The target was mitochondrial glutaredoxin-related protein 5 from Heteroderinae: MGPLLSSFCVPKSLVHSAPVVVFMKGTQQQPMCGFSRNVKLVLDLHHVPFRDFDVLEDEELRQGIKEFSEWPTIPQVYVNGKFIGGSDIVVQMHKDGEMGKFFDEEGIPSRFSDKFEPPNGGGGGEDGAGAAGGERQNKK

The starting design was an 80-residue minibinder: QELSEEEIEEMKKYLRKQLQKLEDILEKLLRLFPSTPQIEKYRAIQAEAKHQVNYMSKEDLEDTIKTVKRIIRILIRMLQ

This is the structural model for those sequences.
């Protein structure tokens, strides 16, 4: 690996690397804490692809993203480069039925869009994330 | 190690106390002033930290305590 590129500009470029970016513990394939898993589950339920960054693999990133957002917890969710919240906010938006409207306003296609119908005519797979924040705890 | 677990539990106890203090300050401030986006962010931080405290690592606790104490200082100055 070349020189470390952990400058103060690194979090700024990462939050713009995809329309939806999640800084989490673990990866979307293997979340390592219940709060990170809950964010992944909600976004997957809404068919919103996202770029994940595993902060457990990079302590400078973990500290840098907390400074960048002025938010002390992980996960952190960014949409179009803007911090929108952590696990509680994302789960609450899902429970309130606000996710489809939010993503419509952001120009991001999602499953329950008022402007978008799924190609298969929507026999729904509403395997909701439920209200189960913190159920699975993958300790560090 | 048992000593490490005791240290973490003391940090959790301290963070819970700071989160309660932050909640009290936020309630007082919201009675005196209309909410702003920054105040709503501080409320969201308090709620998320309270929800996560039992599951935090030592590093999470250190970072969260530092942030919560800074927010408390800011809000106390706003109330003066």
């Amino acid at each position: 690996m070349g020189p470390l590129l952990s400058s103060f500009c690194v979090p700024k470029s990462l939050v713009h690397s995809a329309p939806v970016v999640v800084f989490m513990k673990g990866t979307q394939q293997q979340p390592m804490c219940g709060f990170s898993r809950n964010v992944k589950l909600v976004l997957d339920l809404h068919h919103v692809p996202f770029r994940d960054f595993d902060v457990l693999e990079d302590e400078e990133l973990r500290q840098g993203i907390k400074e960048f957002s002025e938010w002390p917890t992980i996960p952190q969710v960014y949409v179009n480069g803007k911090f929108i919240g952590g696990s509680d906010i994302v789960v609450q938006m899902h429970k309130d039925g606000e996710m489809g409207k939010f993503f419509d306003e952001e120009g991001i296609p999602s499953r329950f869009s008022d402007k978008f119908e799924p190609p298969n005519g929507g026999g729904g797979g509403e395997d909701g994330a439920g209200a189960a924040g913190g159920e699975r705890q993958n300790k560090k | 190690q048992e000593l490490s677990e005791e240290e973490i539990e003391e940090m959790k106890k301290y963070l819970r106390k700071q989160l309660q203090k932050l909640e009290d300050i936020l309630e007082k401030l919201l009675r005196l002033f209309p909410s702003t986006p920054q105040i709503e962010k501080y409320r969201a931080i308090q709620a998320e930290a309270k929800h996560q405290v039992n599951y935090m690592s030592k590093e999470d606790l250190e970072d969260t305590i530092k942030t919560v104490k800074r927010i408390i200082r800011i809000l106390i100055r706003m109330l003066q």

The site centered on a target loop containing Trp71, Pro72, Thr73 and Ile74. Around it lay the target's aromatic Phe35, its acidic Asp88, and a basic patch formed by Lys25, Arg62 and Lys66. The binder faced this surface with its second and third helices and the loop between them. All structures and outcomes here were computed, and none was checked by experiment.

The first trial was Glu48Tyr + Tyr55Asp, and its predicted effect on binding was severely detrimental. The binder's Glu48, in helix 2, had lain against the target's Trp71 and Thr73 and hydrogen-bonded to the backbone of Ser87 and Asp88. Tyr55, in the connecting loop, had rested on the target's Phe35. The variant had no reliable pose, so new contacts could not be read, though losing either a backbone-binding carboxylate or an aromatic partner could have been costly.

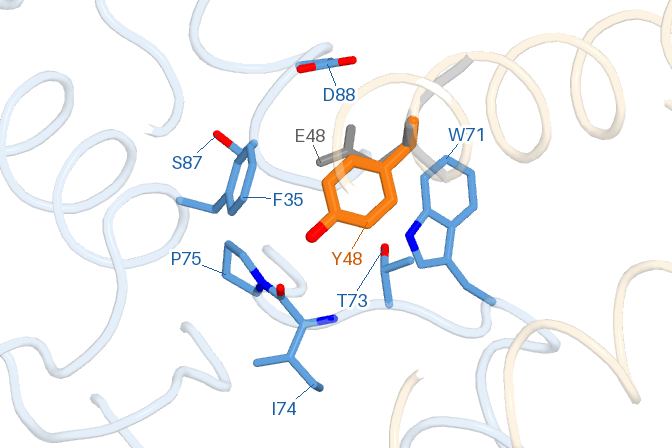
Glu48Tyr laid onto the earlier pose near the target's Trp71, Thr73, Ser87 and Asp88, with the old side chain gray, the new one orange and target residues blue. In every panel, a dashed line is a polar contact in that particular model; the description keeps to bonds found in a majority of the models.

Ala44Asp + Thr67Tyr, compared with the starting design, was predicted to reduce affinity. In helix 3, Tyr67 kept threonine's contact with the target's Pro72, reached Glu70 and hydrogen-bonded to the backbone of Lys66. In helix 2, Asp44 touched the target's Trp71 as alanine had. Pressing a charge against that ring may have cost more than the tyrosine's added contacts returned.

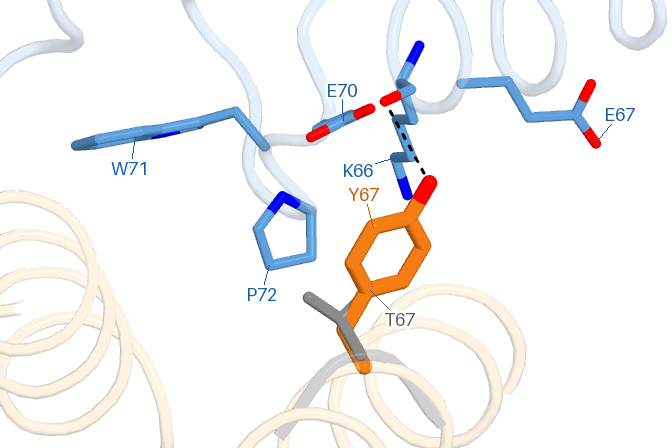
Thr67Tyr with the target's Lys66, Glu70 and Pro72.

Given Lys58Gln + Glu59Gln, the binder was expected to bind better, and this became the working design. Both positions lay early in helix 3. Residue 58 made no lasting contact in either form, while residue 59 went from grazing the target's Arg62 to grazing its Glu59 and Gln63. The binder's His51 also lost touch with Phe35. These contacts did not explain the gain.

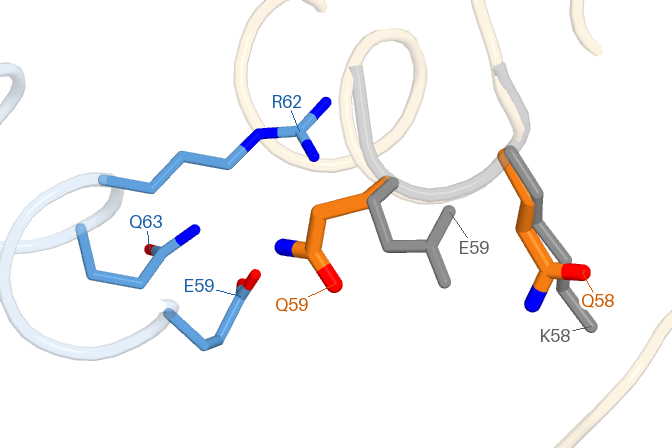
Lys58Gln + Glu59Gln with the target's Glu59, Arg62 and Gln63.

With Ile45Val + Thr64Ala in place, the binder fell far below the working design in the prediction. Residue 45, in helix 2, still met the target's Trp71 and Pro72, and residue 64, in helix 3, still met Pro72. Both side chains had shrunk, however, so the fit around those rings was probably looser despite the unchanged partners.

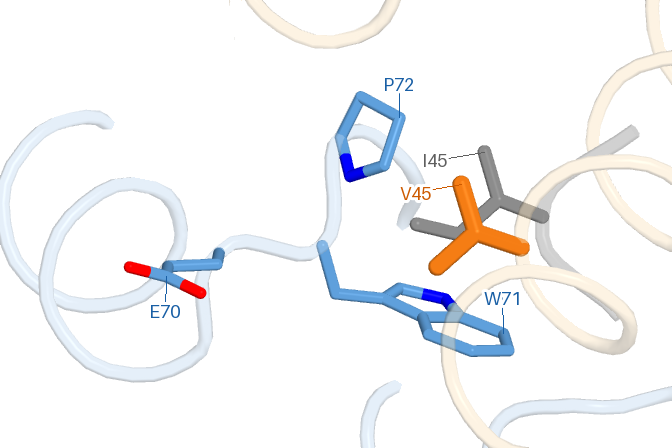
Ile45Val with the target's Trp71 and Pro72.

The computed effect of Asp63Asn + Arg70Tyr was strongly unfavorable, and no dependable complex emerged. In helix 3, the binder's Asp63 had formed a salt bridge with the target's Lys66 and a hydrogen bond with Gln63, whereas Arg70 had no regular partner. Asparagine resembles aspartate in shape but lacks its charge, making the salt bridge a plausible, though unisolated, cause.

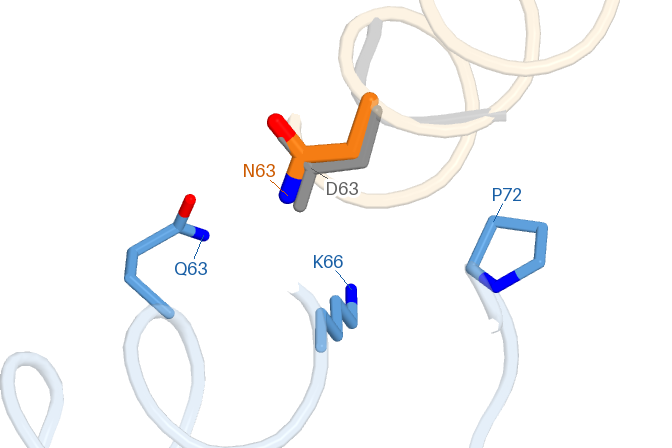
Asp63Asn laid onto the earlier pose near the target's Gln63 and Lys66.

Glu48Arg + Gln52Met was predicted to reduce affinity sharply, again leaving the pose unresolved. Arginine might seem a natural partner for the target's Asp88, but it cannot accept hydrogen bonds from backbone amides as glutamate can. One turn along helix 2, Gln52 had sat against the target's Phe35 and Thr73 and bonded to the backbone of Ile74, a polar role that methionine would fill poorly.

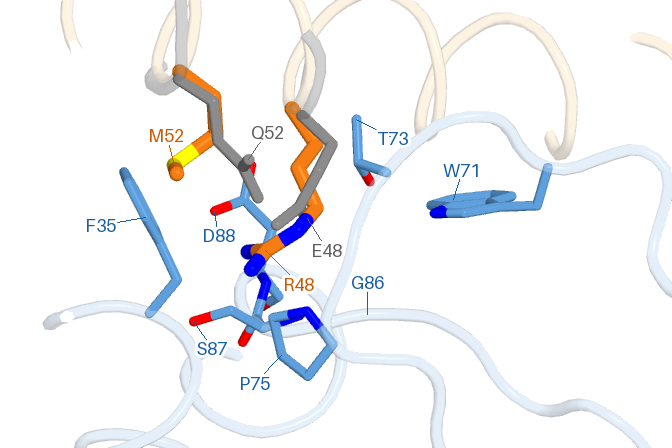
Glu48Arg + Gln52Met laid onto the earlier pose near the target's Phe35, Thr73, Ser87 and Asp88.

A binder carrying Glu48Arg + Tyr55Phe was expected to bind far worse. It too lacked a trustworthy pose, although Gln52 was now intact and residue 55 still offered a ring to the target's Phe35. Since removing a hydroxyl was the milder change, suspicion fell mainly on the arginine and the loss of Glu48's backbone hydrogen bonds.

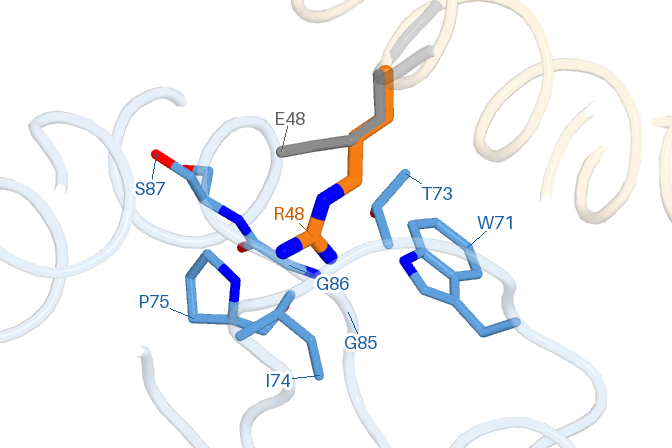
Glu48Arg laid onto the earlier pose near the target's Trp71, Thr73 and Ser87.

With Ile45Leu + Tyr55Leu, the modelled binder badly underperformed the working design. Leu45 kept the target's Trp71 but traded Pro72 for Phe83, and Leu55 only brushed Phe35. The binder's Lys41 moved its hydrogen bond from the backbone of Ser69 to that of Phe83, and Lys41 and Ala44 left Trp71 as Thr67 and Ile71 arrived there. The binder appeared to have slid into a poorer fit, despite keeping hydrophobic side chains.

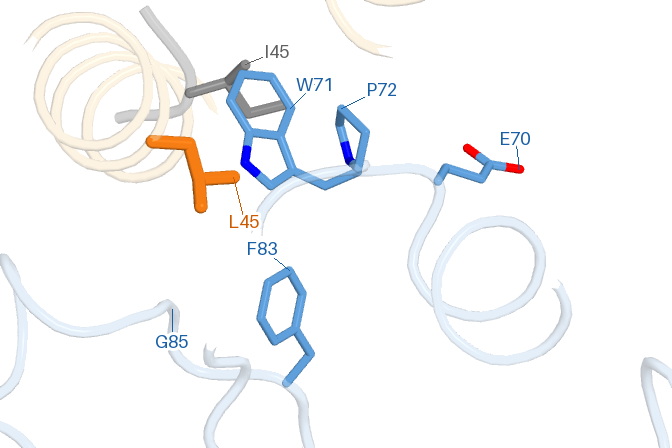
Ile45Leu with the target's Trp71, Pro72 and Phe83.

The predicted effect of Ala44Phe + Asp63Asn was highly detrimental, with no credible placement on the target. The binder's small Ala44 had fitted against the target's Trp71, where a phenyl ring may have lacked room. Asparagine also removed the charge facing Lys66 once more, so either mutation could have been responsible.

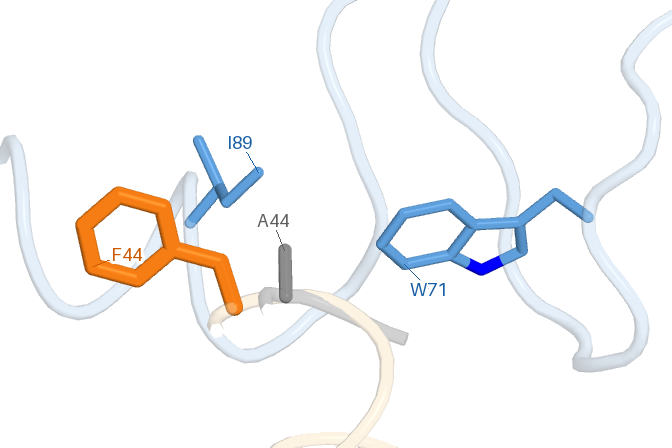
Ala44Phe laid onto the earlier pose near the target's Trp71 and Ile89.

Thr36Ser + Ala49Val was predicted to enhance affinity, and both mutations joined the working design. Loop residue 36 had no stable contact before or after. In helix 2, Val49 lightly touched the target's Pro72 and Thr73, which alanine had not held, and the binder's His51 regained Phe35. Valine may have filled a little spare room, though its share of the gain was not tested separately.

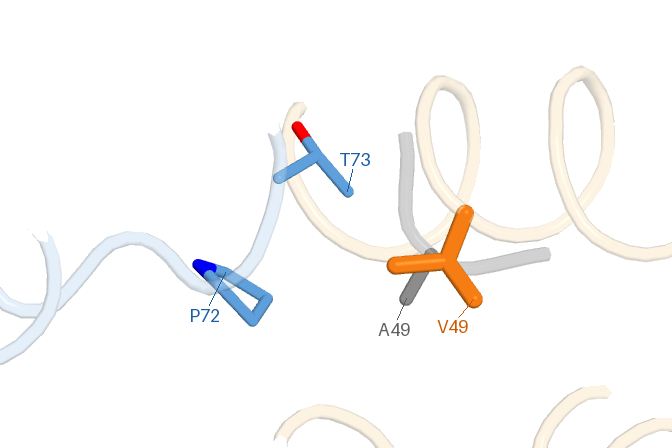
Ala49Val with the target's Pro72 and Thr73.

Given Glu48Tyr + Gln59Met, the binder was expected to bind much more weakly, and its position could not be settled. Gln59 had only skimmed the target's Glu59 and Gln63, whereas Glu48 had gripped the backbone of Ser87 and Asp88. Tyrosine at 48 had now fared badly with different companions, suggesting that a bulky ring could not replace the carboxylate.

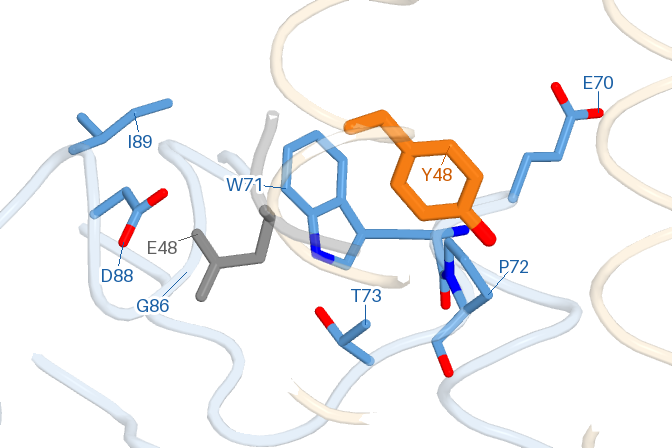
Glu48Tyr laid onto the earlier pose near the target's Trp71, Thr73 and Asp88.

With Ser57Asp in place, the binder outperformed the working design in the prediction, and the mutation was kept. This serine, in the loop just before helix 3, had made only glancing contact with the target's Arg62. Aspartate formed salt bridges with Lys25 and Arg62, and the binder's Gln59 settled against Arg62 as well. The gain belonged to this mutation alone, most likely because it brought negative charge to the basic patch.

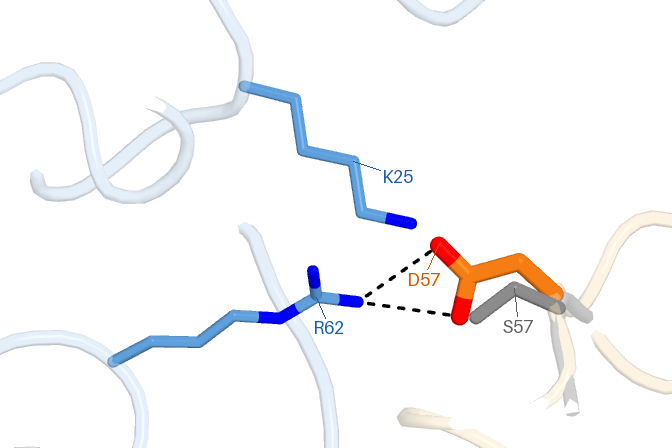
Ser57Asp with the target's Lys25 and Arg62.

The modelled effect of Asp57Tyr + Gln59Leu was very unfavorable. Tyr57 gave up the salt bridges to the target's Lys25 and Arg62 and found no lasting replacement. Leu59 merely brushed the target's Glu59 and Arg62, and the binder's Glu48 picked up contact with Ser87. Uncharged, largely nonpolar side chains seemed a poor match for this charged surface.

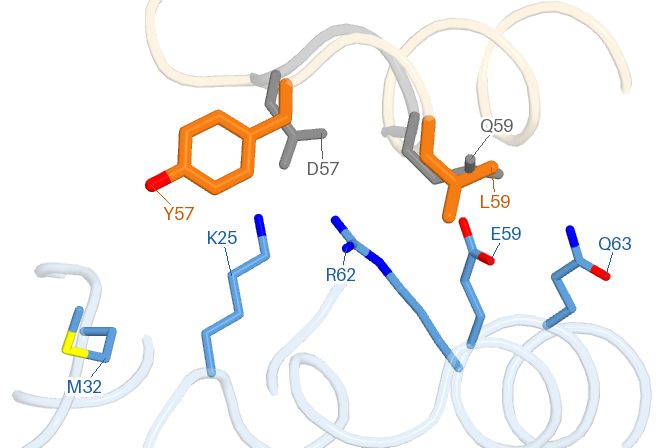
Asp57Tyr + Gln59Leu with the target's Lys25, Glu59 and Arg62.

Glu48Gln + Thr64Arg was predicted to weaken binding greatly and gave no reliable pose. Glutamine kept the length of the binder's Glu48 but not its charge, which may have weakened its hold on the target backbone. Arginine, meanwhile, put a long, charged chain where threonine had nestled against the target's Pro72. The two effects could not be separated.

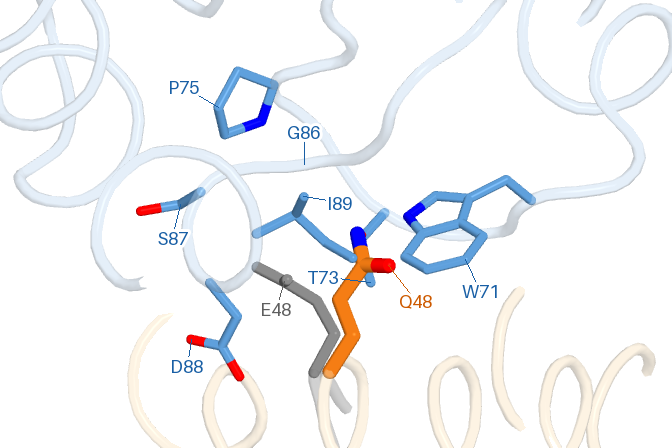
Glu48Gln laid onto the earlier pose near the target's Thr73, Ser87 and Asp88.

A binder given Lys41Tyr + Glu48Asp was expected to bind about as well as the working design, which stayed unchanged. In helix 2, Tyr41 preserved lysine's contact with the target's Trp71 and its bond to the Ser69 backbone, and added Phe83. Asp48 kept the Asp88 backbone bond and exchanged the Ser87 bond for one to Thr73, while the binder's His51 stopped packing against Asp88. A shorter carboxylate thus appeared workable, although Tyr41 might have offset some loss.

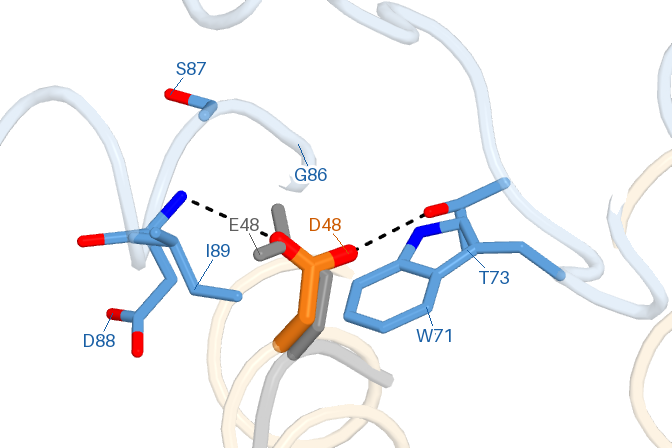
Glu48Asp with the target's Thr73, Ser87 and Asp88.

With Gln59Glu, the binder roughly matched the working design in the prediction, and the mutation was not adopted. Glutamate stayed against the target's Arg62, adding a salt bridge to it and a hydrogen bond to Gln63. It also came close to the target's own Glu59, so attraction and repulsion may have cancelled.

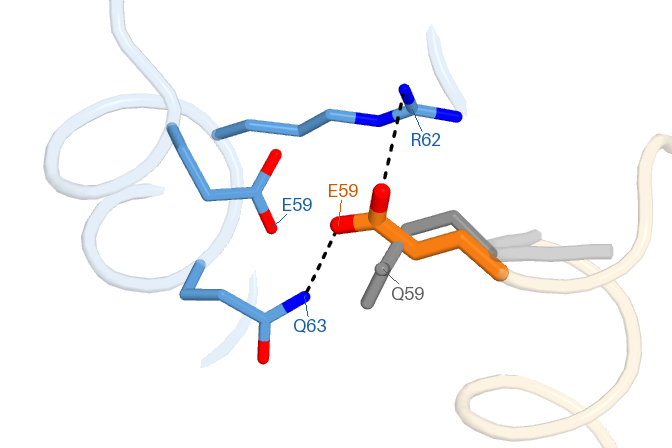
Gln59Glu with the target's Glu59, Arg62 and Gln63.

The computed effect of Ile45Met + Asp60Trp was heavily detrimental. Met45 retained isoleucine's contacts with the target's Trp71 and Pro72. In helix 3, Asp60 had formed salt bridges with the target's Lys25, Arg62 and Lys66, whereas tryptophan simply lay against Lys25, Arg62 and Ile74. Losing charge pairing at the heart of the basic patch was the likelier cause.

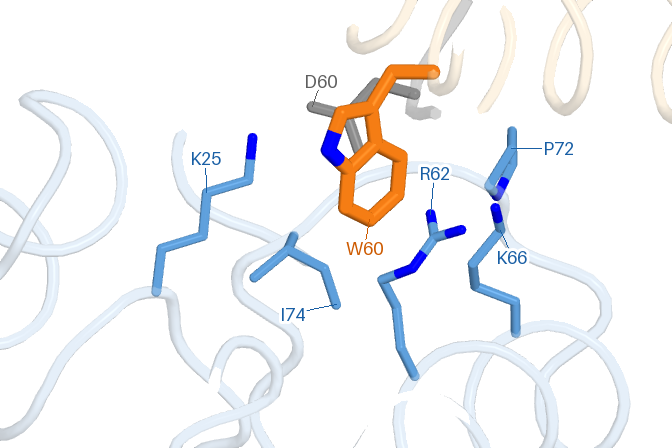
Asp60Trp with the target's Lys25, Arg62, Lys66 and Ile74.

Tyr55Val + Thr64Tyr was predicted to reduce affinity steeply. Val55 still touched the target's Phe35, but with less surface to offer. Tyr64 kept Pro72 and reached Thr73, while the binder's His51 and Asp63 stopped packing against Asp88 and Lys66, respectively. The larger side chain at 64 may have wedged the surfaces apart.

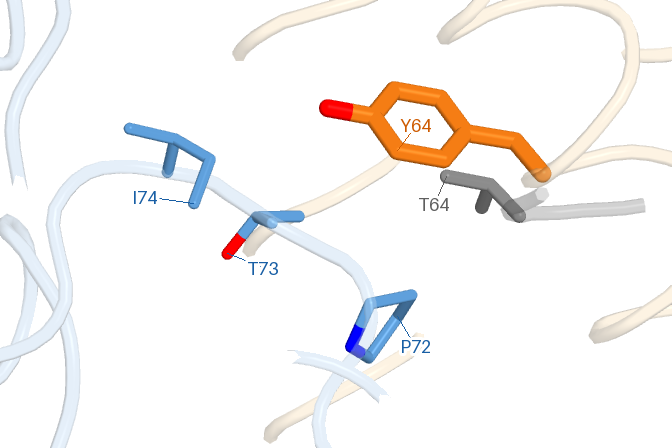
Thr64Tyr with the target's Pro72, Thr73 and Ile74.

The best design overall carried Thr36Ser + Ala49Val + Ser57Asp + Lys58Gln + Glu59Gln. It was predicted to bind far better than the starting design, with a confidently modelled interface: QELSEEEIEEMKKYLRKQLQKLEDILEKLLRLFPSSPQIEKYRAIQAEVKHQVNYMDQQDLEDTIKTVKRIIRILIRMLQ

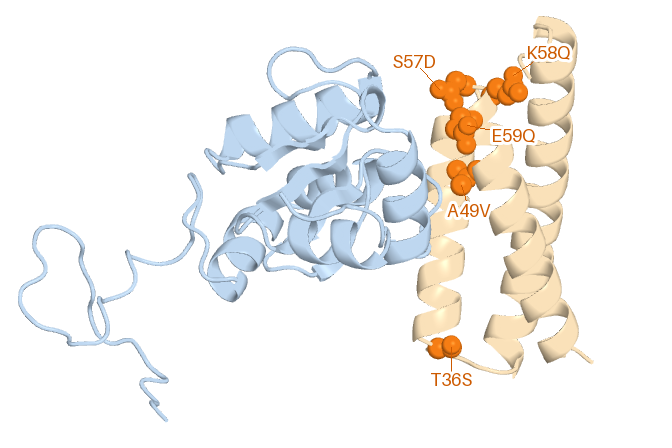
The final complex, with the target pale blue, the binder pale orange and side chains that differ from the start as orange spheres.

For this target, the predictions favored acidic binder residues at 57, 60 and 63, facing the basic patch of Lys25, Arg62 and Lys66. Aspartate at 57 had the most direct support, while nearby 59 took glutamine or glutamate about equally. They also favored a carboxylate at 48 to bind the target backbone around Asp88, despite the neighboring like charge. The binder's His51 hydrogen-bonded to Asp88 and its Gln52 to the Ile74 backbone, while lysine or tyrosine at 41 could reach the Ser69 backbone.

Around the target's Trp71 and Pro72, the preferred surface was compact and closely fitted: Ala44, Ile45, Thr64 and Thr67, with Val49 at the margin and Tyr55 covering Phe35. The changes to avoid were removing the acidic groups, placing bulk or charge at 44 or 64, and reshaping Ile45 or Tyr55. Those warnings came from paired mutations, so they were firmer for the combinations than for any one residue.